# Designing a minibinder for a Tenacibaculum DUF4163 protein

The target was a DUF4163 domain-containing protein from Tenacibaculum.

Target sequence: MNKKIIVTLLLSFFFVLKPFSQEKKIEEMYQKCLYNSLHDKGEKLKRINKEFENYLIKEKILKDSSGSSYKKFLNTLHTSKGKVMKFSFTYPYLDSMHGIENGKPIFFKLDSTCVKEIVLNDDFTKHLEKLESLMPKEKTNDLSLVFKNMDTVFSAEDFELDYYKQKFFILLCAYNELVFFEVEDIIKELKNH

Starting minibinder: MSSFFFFIVESAKELVDELDDDDDDDDNPFVRFIRRFLDAIDDDDVDDDEKIYYIKGLILAIF

Predicted structure:
Amino acid sequence: MNKKIIVTLLLSFFFVLKPFSQEKKIEEMYQKCLYNSLHDKGEKLKRINKEFENYLIKEKILKDSSGSSYKKFLNTLHTSKGKVMKFSFTYPYLDSMHGIENGKPIFFKLDSTCVKEIVLNDDFTKHLEKLESLMPKEKTNDLSLVFKNMDTVFSAEDFELDYYKQKFFILLCAYNELVFFEVEDIIKELKNH
Amino acid sequence: MSSFFFFIVESAKELVDELDDDDDDDDNPFVRFIRRFLDAIDDDDVDDDEKIYYIKGLILAIF
């Protein structure tokens, strides 16, 4: 087979394979829209997420940055039935997230039309139904049930995406704060602010 | 105490206000989902433990 034919076949093969990896899920479009809505185009948000991931790896909570590592940790979180997971994180993830736009809500000071288009899309409606299915039907404070449902519903491939890694960090840190604070104090703060 | 939970509730309110320029539009599933959770958080007849359930739902939906 001459070199011109071999190069043509290799280039054609490459183009065919490339479109499979470029199909976007609605949650990837949401994350991209979120980045574009921020004053720094998501630089601080991306940095905070990467720093927290590296922190979790350093603490041996995650093995590495792979989606399989997230799934293994998810499995650990919900197999501790009857025991509330307590983490003494020294990385201030939630405070760092709050500070991205100087304490302003990050989704809507930016008047992003792409967010409006995404949340009205039928694919996002299906995604929202999937997110709602993670909530236990019984209105309980058992944190393990959400993580169990996440482990069932989401794959290792999902946790290769920034969207799902970020969602995991927020849920982990926010739910961990619920362990350290009395429910009544949280509700009182919401009413008095 | 972290102000993150207040940040979540305020973000959800702004999201609903931005998406629901017409108060009659109850057919948007995302707006309906968020408003239901916000209403439960503000309802004095909903106990505090149940309000935490709705706060968890907002965190899941917004981020």
């Amino acid at each position: 087979m001459n070199k011109k034919i071999i190069v043509t076949l290799l280039l054609s093969f490459f183009f065919v394979l490339k479109p499979f990896s470029q199909e976007k899920k609605i949650e990837e479009m949401y994350q991209k829209c979120l980045y574009n809505s921020l004053h720094d185009k998501g630089e601080k948000l991306k940095r905070i997420n990467k720093e927290f991931e590296n922190y979790l790896i350093k603490e041996k909570i995650l093995k590495d940055s792979s989606g399989s590592s997230y799934k293994k940790f998810l499995n650990t979180l919900h197999t501790s039935k009857g025991k509330v997971m307590k983490f003494s994180f020294t990385y201030p993830y939630l405070d760092s997230m709050h500070g991205i736009e100087n304490g302003k809500p990050i989704f809507f000071k930016l008047d992003s039309t792409c967010v409006k288009e995404i949340v009205l899309n039928d694919d996002f409606t299906k995604h929202l139904e999937k997110l709602e299915s993670l909530m236990p039907k019984e209105k309980t404070n058992d944190l393990s049930l959400v993580f169990k449902n996440m482990d069932t519903v989401f794959s290792a491939e999902d946790f290769e995406l920034d969207y799902y890694k970020q969602k995991f960090f927020i849920l982990l840190c926010a739910y961990n704060e619920l362990v350290f604070f009395e429910v009544e104090d949280i509700i009182k703060e919401l009413k008095n602010h | 105490m972290s102000s993150f939970f207040f940040f979540i509730v305020e973000s959800a309110k702004e999201l609903v206000d931005e998406l629901d320029d017409d108060d009659d539009d109850d057919d948007n599933p995302f707006v309906r989902f968020i408003r239901r959770f916000l209403d439960a958080i503000d309802d004095d007849d909903v106990d505090d433990d149940e309000k935490i359930y709705y706060i968890k739902g907002l965190i899941l939906a917004i981020f």

All structures and outcomes here were predicted by computer and judged at the interface, rather than measured.

## The start of helix 3

The first step combined K51W and Y53E. Binder K51 had rested against target I187, near the like-charged K191, while Y53 touched target M135, P136 and K139 and hydrogen-bonded to the P136 backbone. Predicted affinity worsened. The variant could not be placed reliably on the target, so there were no contacts to explain why.

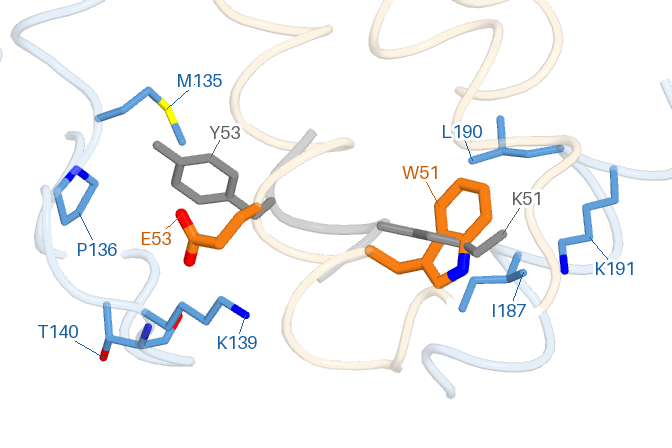
K51W and Y53E, with old side chains in gray, new ones in orange and target residues, including M135, P136, K139 and I187, in blue. Each close-up shows one of several predicted models, with close polar atoms joined by dashes; the discussion ignores those that don't recur across predictions.

Next came Y53Q alone, replacing the same ring beside target M135, P136 and K139. The binder's predicted hold loosened, and its position was again uncertain. At this stage, the interface may have depended on the tyrosine's broad surface.

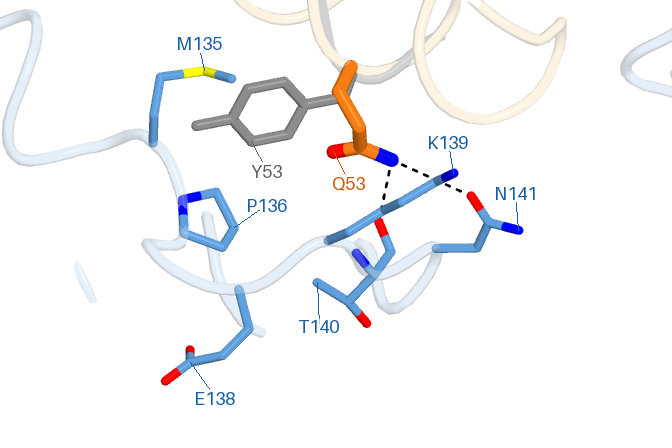
Y53Q beside target M135, P136 and K139.

## Helix 2 and the patch around target F124

Step three paired L15M with F30H. Binder L15 had touched target F108, and F30 lay on target V119, F124 and L128. Predicted binding was on par with the starting design. Methionine kept the F108 contact, while histidine reached only F124, suggesting some tolerance for a smaller ring. Neither substitution was kept.

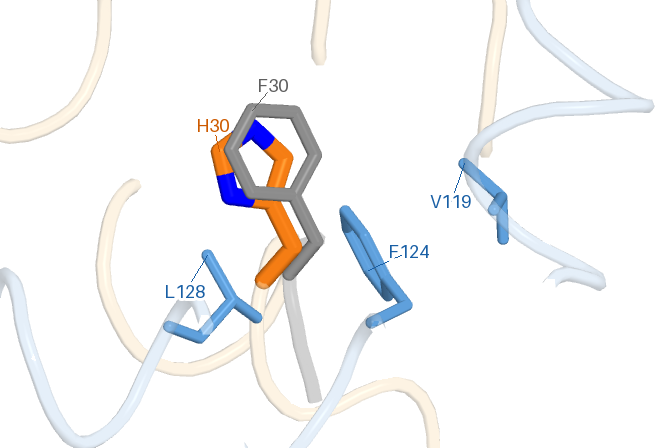
F30H with target V119, F124 and L128.

F30W put a larger ring in place of the phenylalanine on that hydrophobic patch. The model rated it probably indistinguishable from the starting design. Tryptophan touched the same target residues, so the extra bulk apparently fitted without adding much. It was set aside.

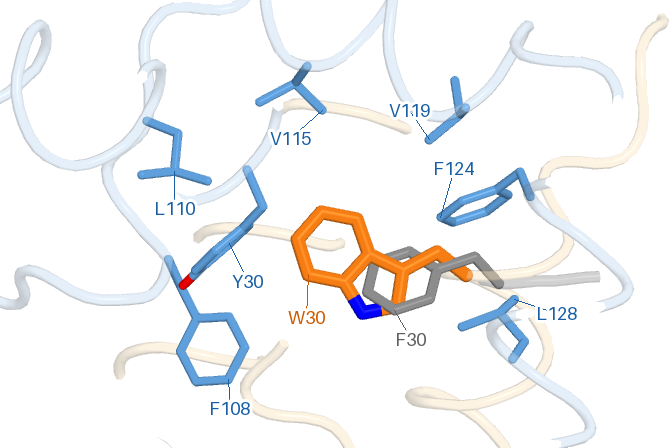
F30W among target V119, F124 and L128.

The fifth step made S3T, F5S, F30Y and G57Q together. Binder S3 and G57 had only grazed target H98 and M135, respectively. F5 lay against target A174, E177, L178 and I186, and F30 covered its usual patch. Predicted binding went up, making this the best design so far.

Binder T3 and its neighbor S2 now hydrogen-bonded to target E189, and Q57 leaned on target M135. The new tyrosine preserved the phenylalanine's contacts, while S5 gave up most of its predecessor's. The added contacts may have helped, but no single substitution could be credited. All four were carried forward.

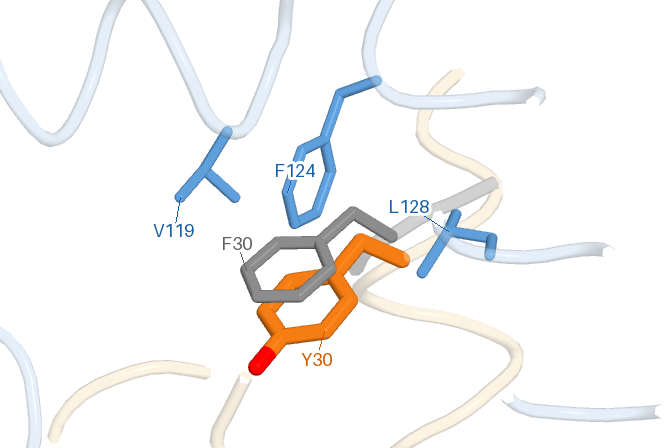
F30Y against target V119, F124 and L128.

## The pocket around target L143 and Y175

K56F replaced a binder lysine that lay against target L143, Y175 and L178 and hydrogen-bonded to target N141 and Y175. Predicted affinity improved greatly, and this became the best design so far.

The phenylalanine nestled among target M135, L143, L171, A174 and Y175. Burying a charge is costly, and a nonpolar ring probably suited this greasy pocket much better. The binder also shifted, losing the hydrogen bonds to target E189, while binder Y30 gained packing and a hydrogen bond with the target's own Y30.

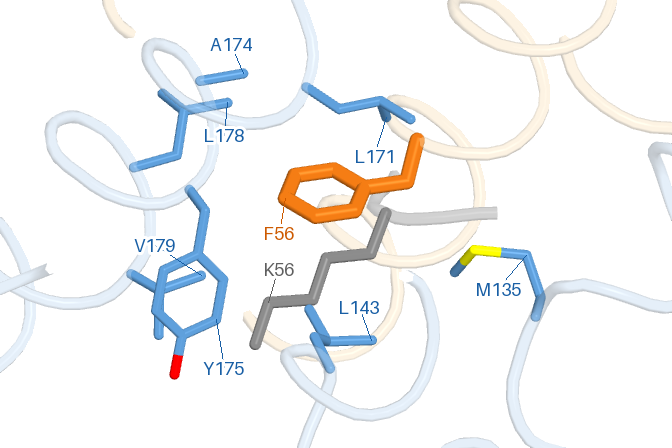
K56F among target M135, L143, L171, A174 and Y175.

## Helix 1 and the contacts with target E132

Step seven tried F7N and Q57H. Binder F7 had touched target H98, P105 and I106, while Q57 lay against target E132 and M135 and hydrogen-bonded to the E132 backbone. The predicted hold loosened.

Asparagine made a hydrogen bond to target H98 but lost I106, and histidine kept only M135. The binder moved, separating the two Y30 residues. The new polar contact may have been too little compensation.

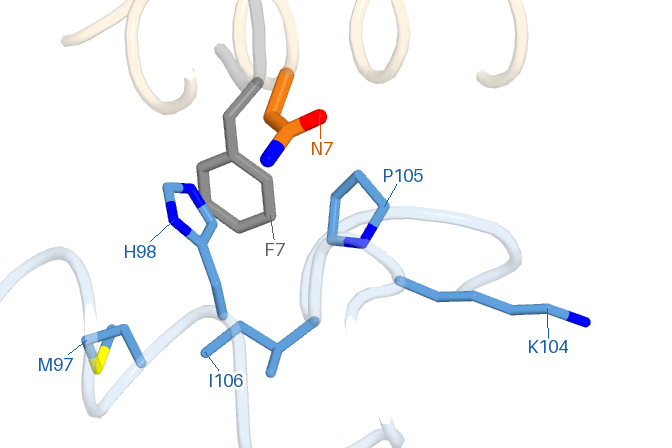
F7N near target H98, P105 and I106.

E14Y and L15S changed binder residues that touched target F108 and L110, respectively. Predicted binding was worse than that of the best design so far. Tyrosine found no steady partner, while serine sat by target F107 and L110. The binder shifted, losing the Y30 pairing and the contact between its L19 and target V115. Shrinking the leucine may have weakened this hydrophobic edge, though it was not tested alone.

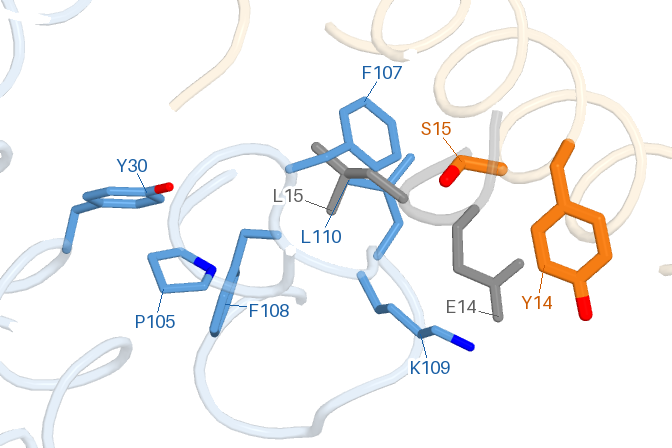
E14Y and L15S near target F107, F108 and L110.

Step nine combined R36H and Q57N. Both original residues engaged target E132, R36 through a salt bridge and Q57 through packing and a hydrogen bond to its backbone. The model flagged the pair as probably far looser. Neither replacement held a steady contact, and the binder shifted. Both side chains were shorter, and histidine is mostly uncharged, so lost reach and charge were plausible causes.

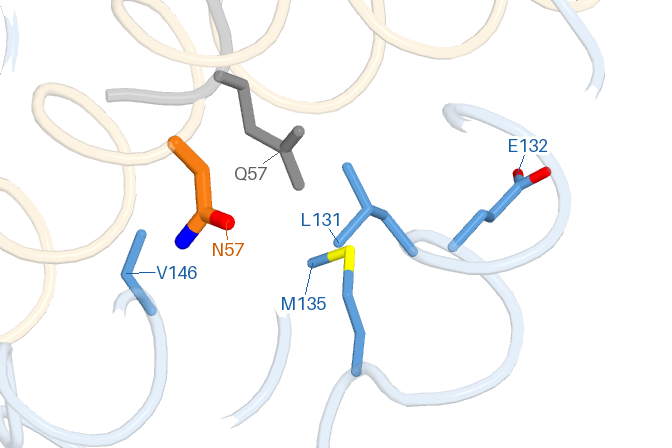
Q57N near target E132 and M135.

## The end of helix 3 and the flanking contacts

L60I altered a binder leucine surrounded by target L131, L134, M135, K167 and L171. Predicted binding fell sharply. Isoleucine kept most of those neighbors and the backbone hydrogen bond to K167, but no longer packed against that lysine, and the Y30 pairing disappeared.

These modest changes did not fully explain the drop. Isoleucine branches closer to the backbone than leucine, which may have fitted poorly in this snug site.

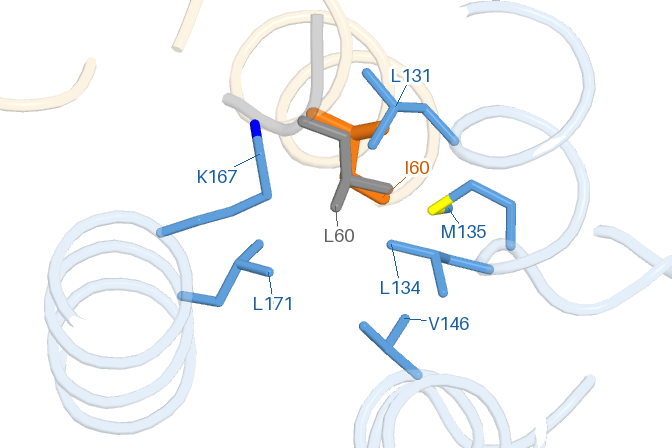
L60I among target L131, L134, M135, K167 and L171.

Step eleven brought E18F, Y30I, Q57I and L60Q. Binder E18 had only brushed target L110 and S112. Binder Y30 touched target Y30 and the F124 patch, Q57 met target E132 and M135, and L60 filled the site by target L131 and L171. Predicted affinity worsened greatly, and no dependable bound arrangement emerged. A polar glutamine in the leucine's nonpolar site was one suspect among several.

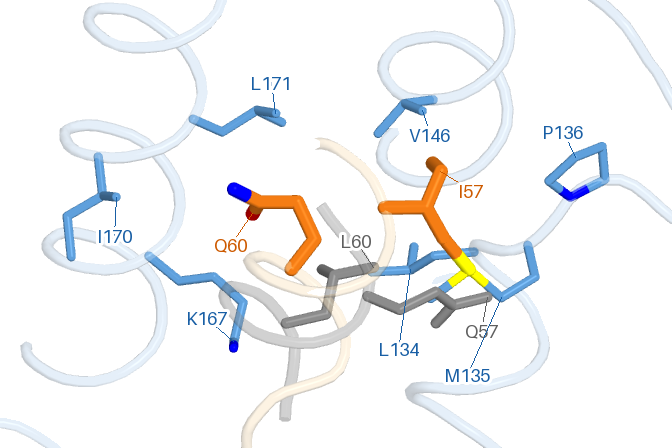
Q57I and L60Q near target L134, M135, K167 and L171.

E10Q and Y30R replaced a binder glutamate that skimmed target P105 and the tyrosine bridging target Y30 and the F124 patch. The predicted hold loosened.

Glutamine made no lasting contact. Arginine lay along target V119, F124, T125 and L128 and hydrogen-bonded to the F124 backbone, but lost target Y30. The binder shifted, and its Y53 let go of target P136. A flexible, charged chain was probably an imperfect stand-in for a ring.

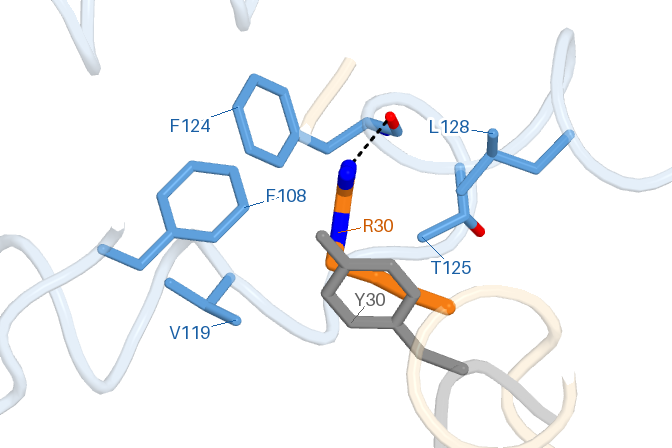
Y30R near target V119, F124, T125 and L128, with the old binder laid onto the new pose.

Step thirteen combined E18I, N28E, Y30F and F33M. Binder E18 had lightly touched target L110 and S112, and N28 grazed target V119. Binder Y30 bridged target Y30 and the F124 patch, while F33 lay on target L128 and E132. Predicted binding was on par with the best design so far.

Isoleucine reached target F108 and K109, glutamate met target L120, and methionine kept the contacts of F33. Phenylalanine covered the patch without touching target Y30, and binder Q57 lost target E132. Either those contacts were dispensable or the gains offset them. None of the substitutions was kept.

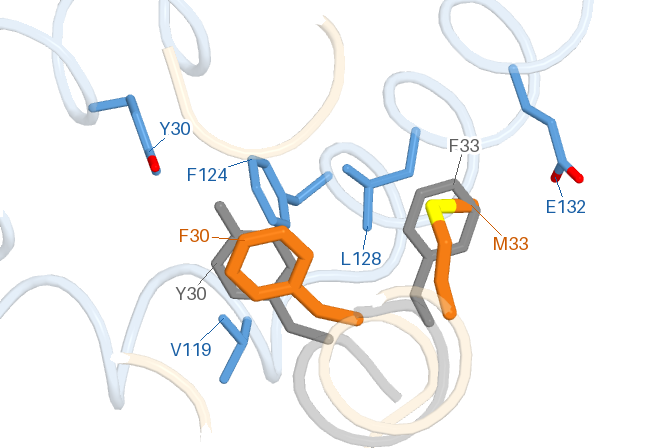
Y30F and F33M near target Y30, V119, F124, L128 and E132.

## The N-terminus and the loop around target K139

S2K changed a binder serine in only faint contact with target E177 and L178. The model judged it probably indistinguishable from the best design so far. Lysine merely brushed target L94 and E177, forming no salt bridge, perhaps because this end was too loosely held. The serine stayed.

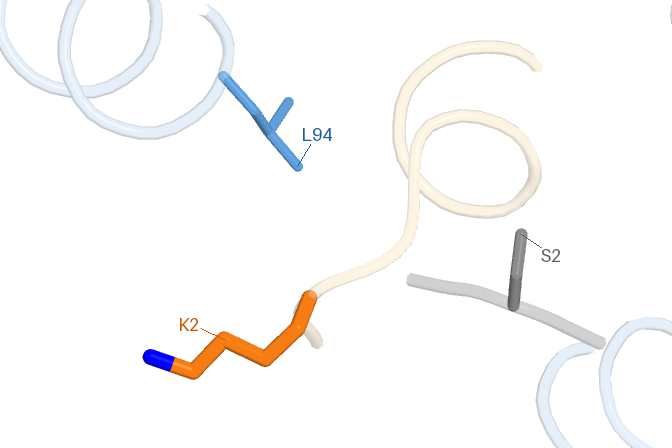
S2K near target L94, with the old binder laid onto the new pose.

Y54G removed a binder ring that rested on target K139. Predicted binding dropped steeply. Glycine made no steady contact, and binder L15, F33 and I52 lost target L110, L128 and L143, respectively. Since glycine tends to destabilize helices, a less well-supported helix 3 may have mattered more than the missing K139 contact.

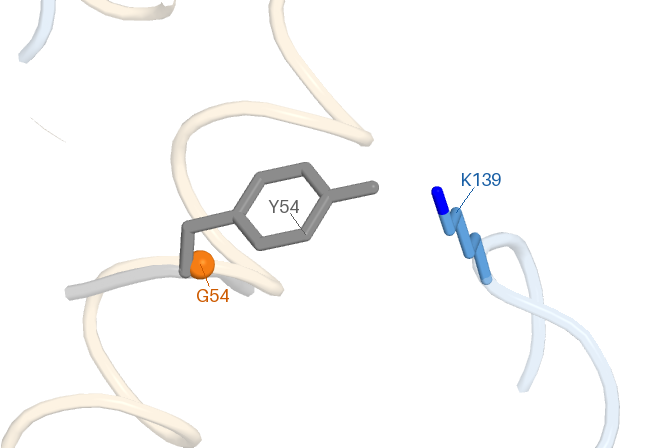
Y54G beside target K139.

## The hydrophobic faces of helices 2 and 3

Y30Q replaced the binder tyrosine that touched target Y30, V119, F124 and L128. Predicted affinity worsened greatly. Glutamine kept only L128, and the binder shifted. Histidine had also covered little of this patch without an apparent penalty, though in an earlier design. Taken together, the variants suggested that an aromatic ring mattered more than any particular contact.

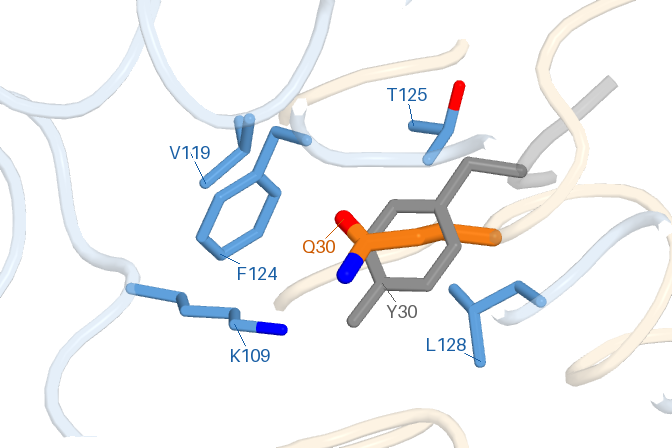
Y30Q near target V119, F124 and L128, with the old binder laid onto the new pose.

Step seventeen made S5L, F37E, I52F and I62M. Binder S5 had skimmed target L178, F37 touched target E132, I52 lay on target L143 and L178, and the I62 backbone hydrogen-bonded to target Y30. The predicted hold loosened considerably.

Leucine gained target I186 and L190, and methionine kept the backbone bond. Phenylalanine lost target L143 and reached V183, I186 and I187, while glutamate made no steady contact. Repulsion from target E132 or crowding at binder position 52 could have outweighed the added packing.

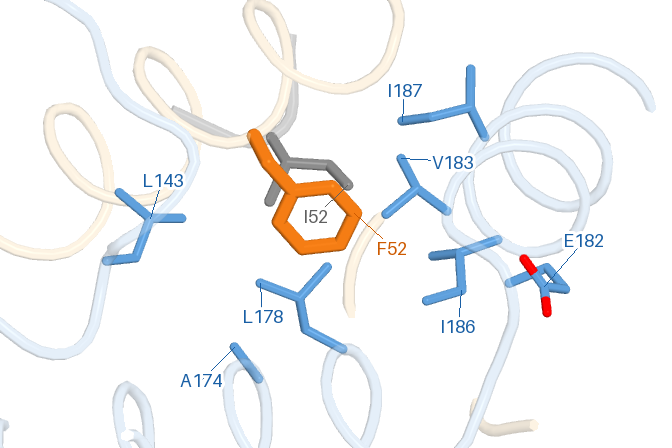
I52F among target L143, L178, V183, I186 and I187.

K13R and Y53Q came next. Binder K13 had no steady target partner, while Y53 touched target M135, P136, K139 and L143 and hydrogen-bonded to the P136 backbone. Predicted binding was better than that of the best design so far, and both substitutions were kept.

Arginine also stayed clear of the target. Glutamine retained target M135, K139 and L143 and hydrogen-bonded to the backbone of E138 and T140. That made it the likelier contributor, though an indirect effect of K13R remained possible. Y53Q had hurt the starting design, so its value seemed to depend on context, perhaps on having F56 anchored nearby.

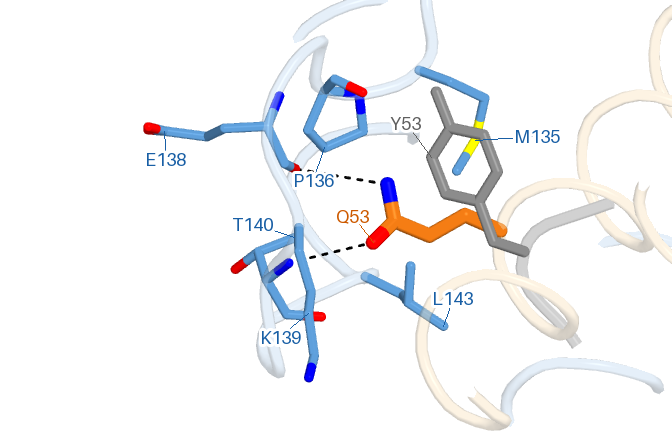
Y53Q beside target M135, E138, K139, T140 and L143.

## The interface as a whole

That design was the best overall, with a confidently modelled interface and far better predicted binding than the start. It carried S3T, F5S, K13R, F30Y, Y53Q, K56F and G57Q.

Final sequence: MSTFSFFIVESARELVDELDDDDDDDDNPYVRFIRRFLDAIDDDDVDDDEKIQYIFQLILAIF

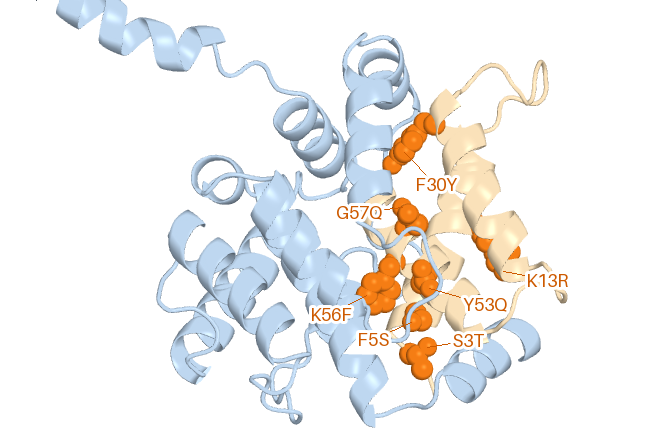
The final complex, with the target in pale blue, the binder in pale orange and side chains that differ from the start as orange spheres.

The predictions favored a hydrophobic core on binder helix 3, with phenylalanine at 56 in the pocket of target L143, L171 and Y175, and leucine at 60 against target L131 and L134. They also favored an aromatic ring at binder position 30 on target F124 and L128. Nonpolar residues at binder positions 7, 15 and 52 appeared useful too, though they were only changed alongside others.

Around that core, the models preferred polar side chains with enough reach: binder R36 and Q57 for target E132 and, once F56 was present, Q53 for the backbone of the target's K139 loop. They disfavored lysine at binder position 56, isoleucine at 60, glycine at 54 and glutamine at 30, as well as combinations that put arginine at 30 or shortened both partners of target E132.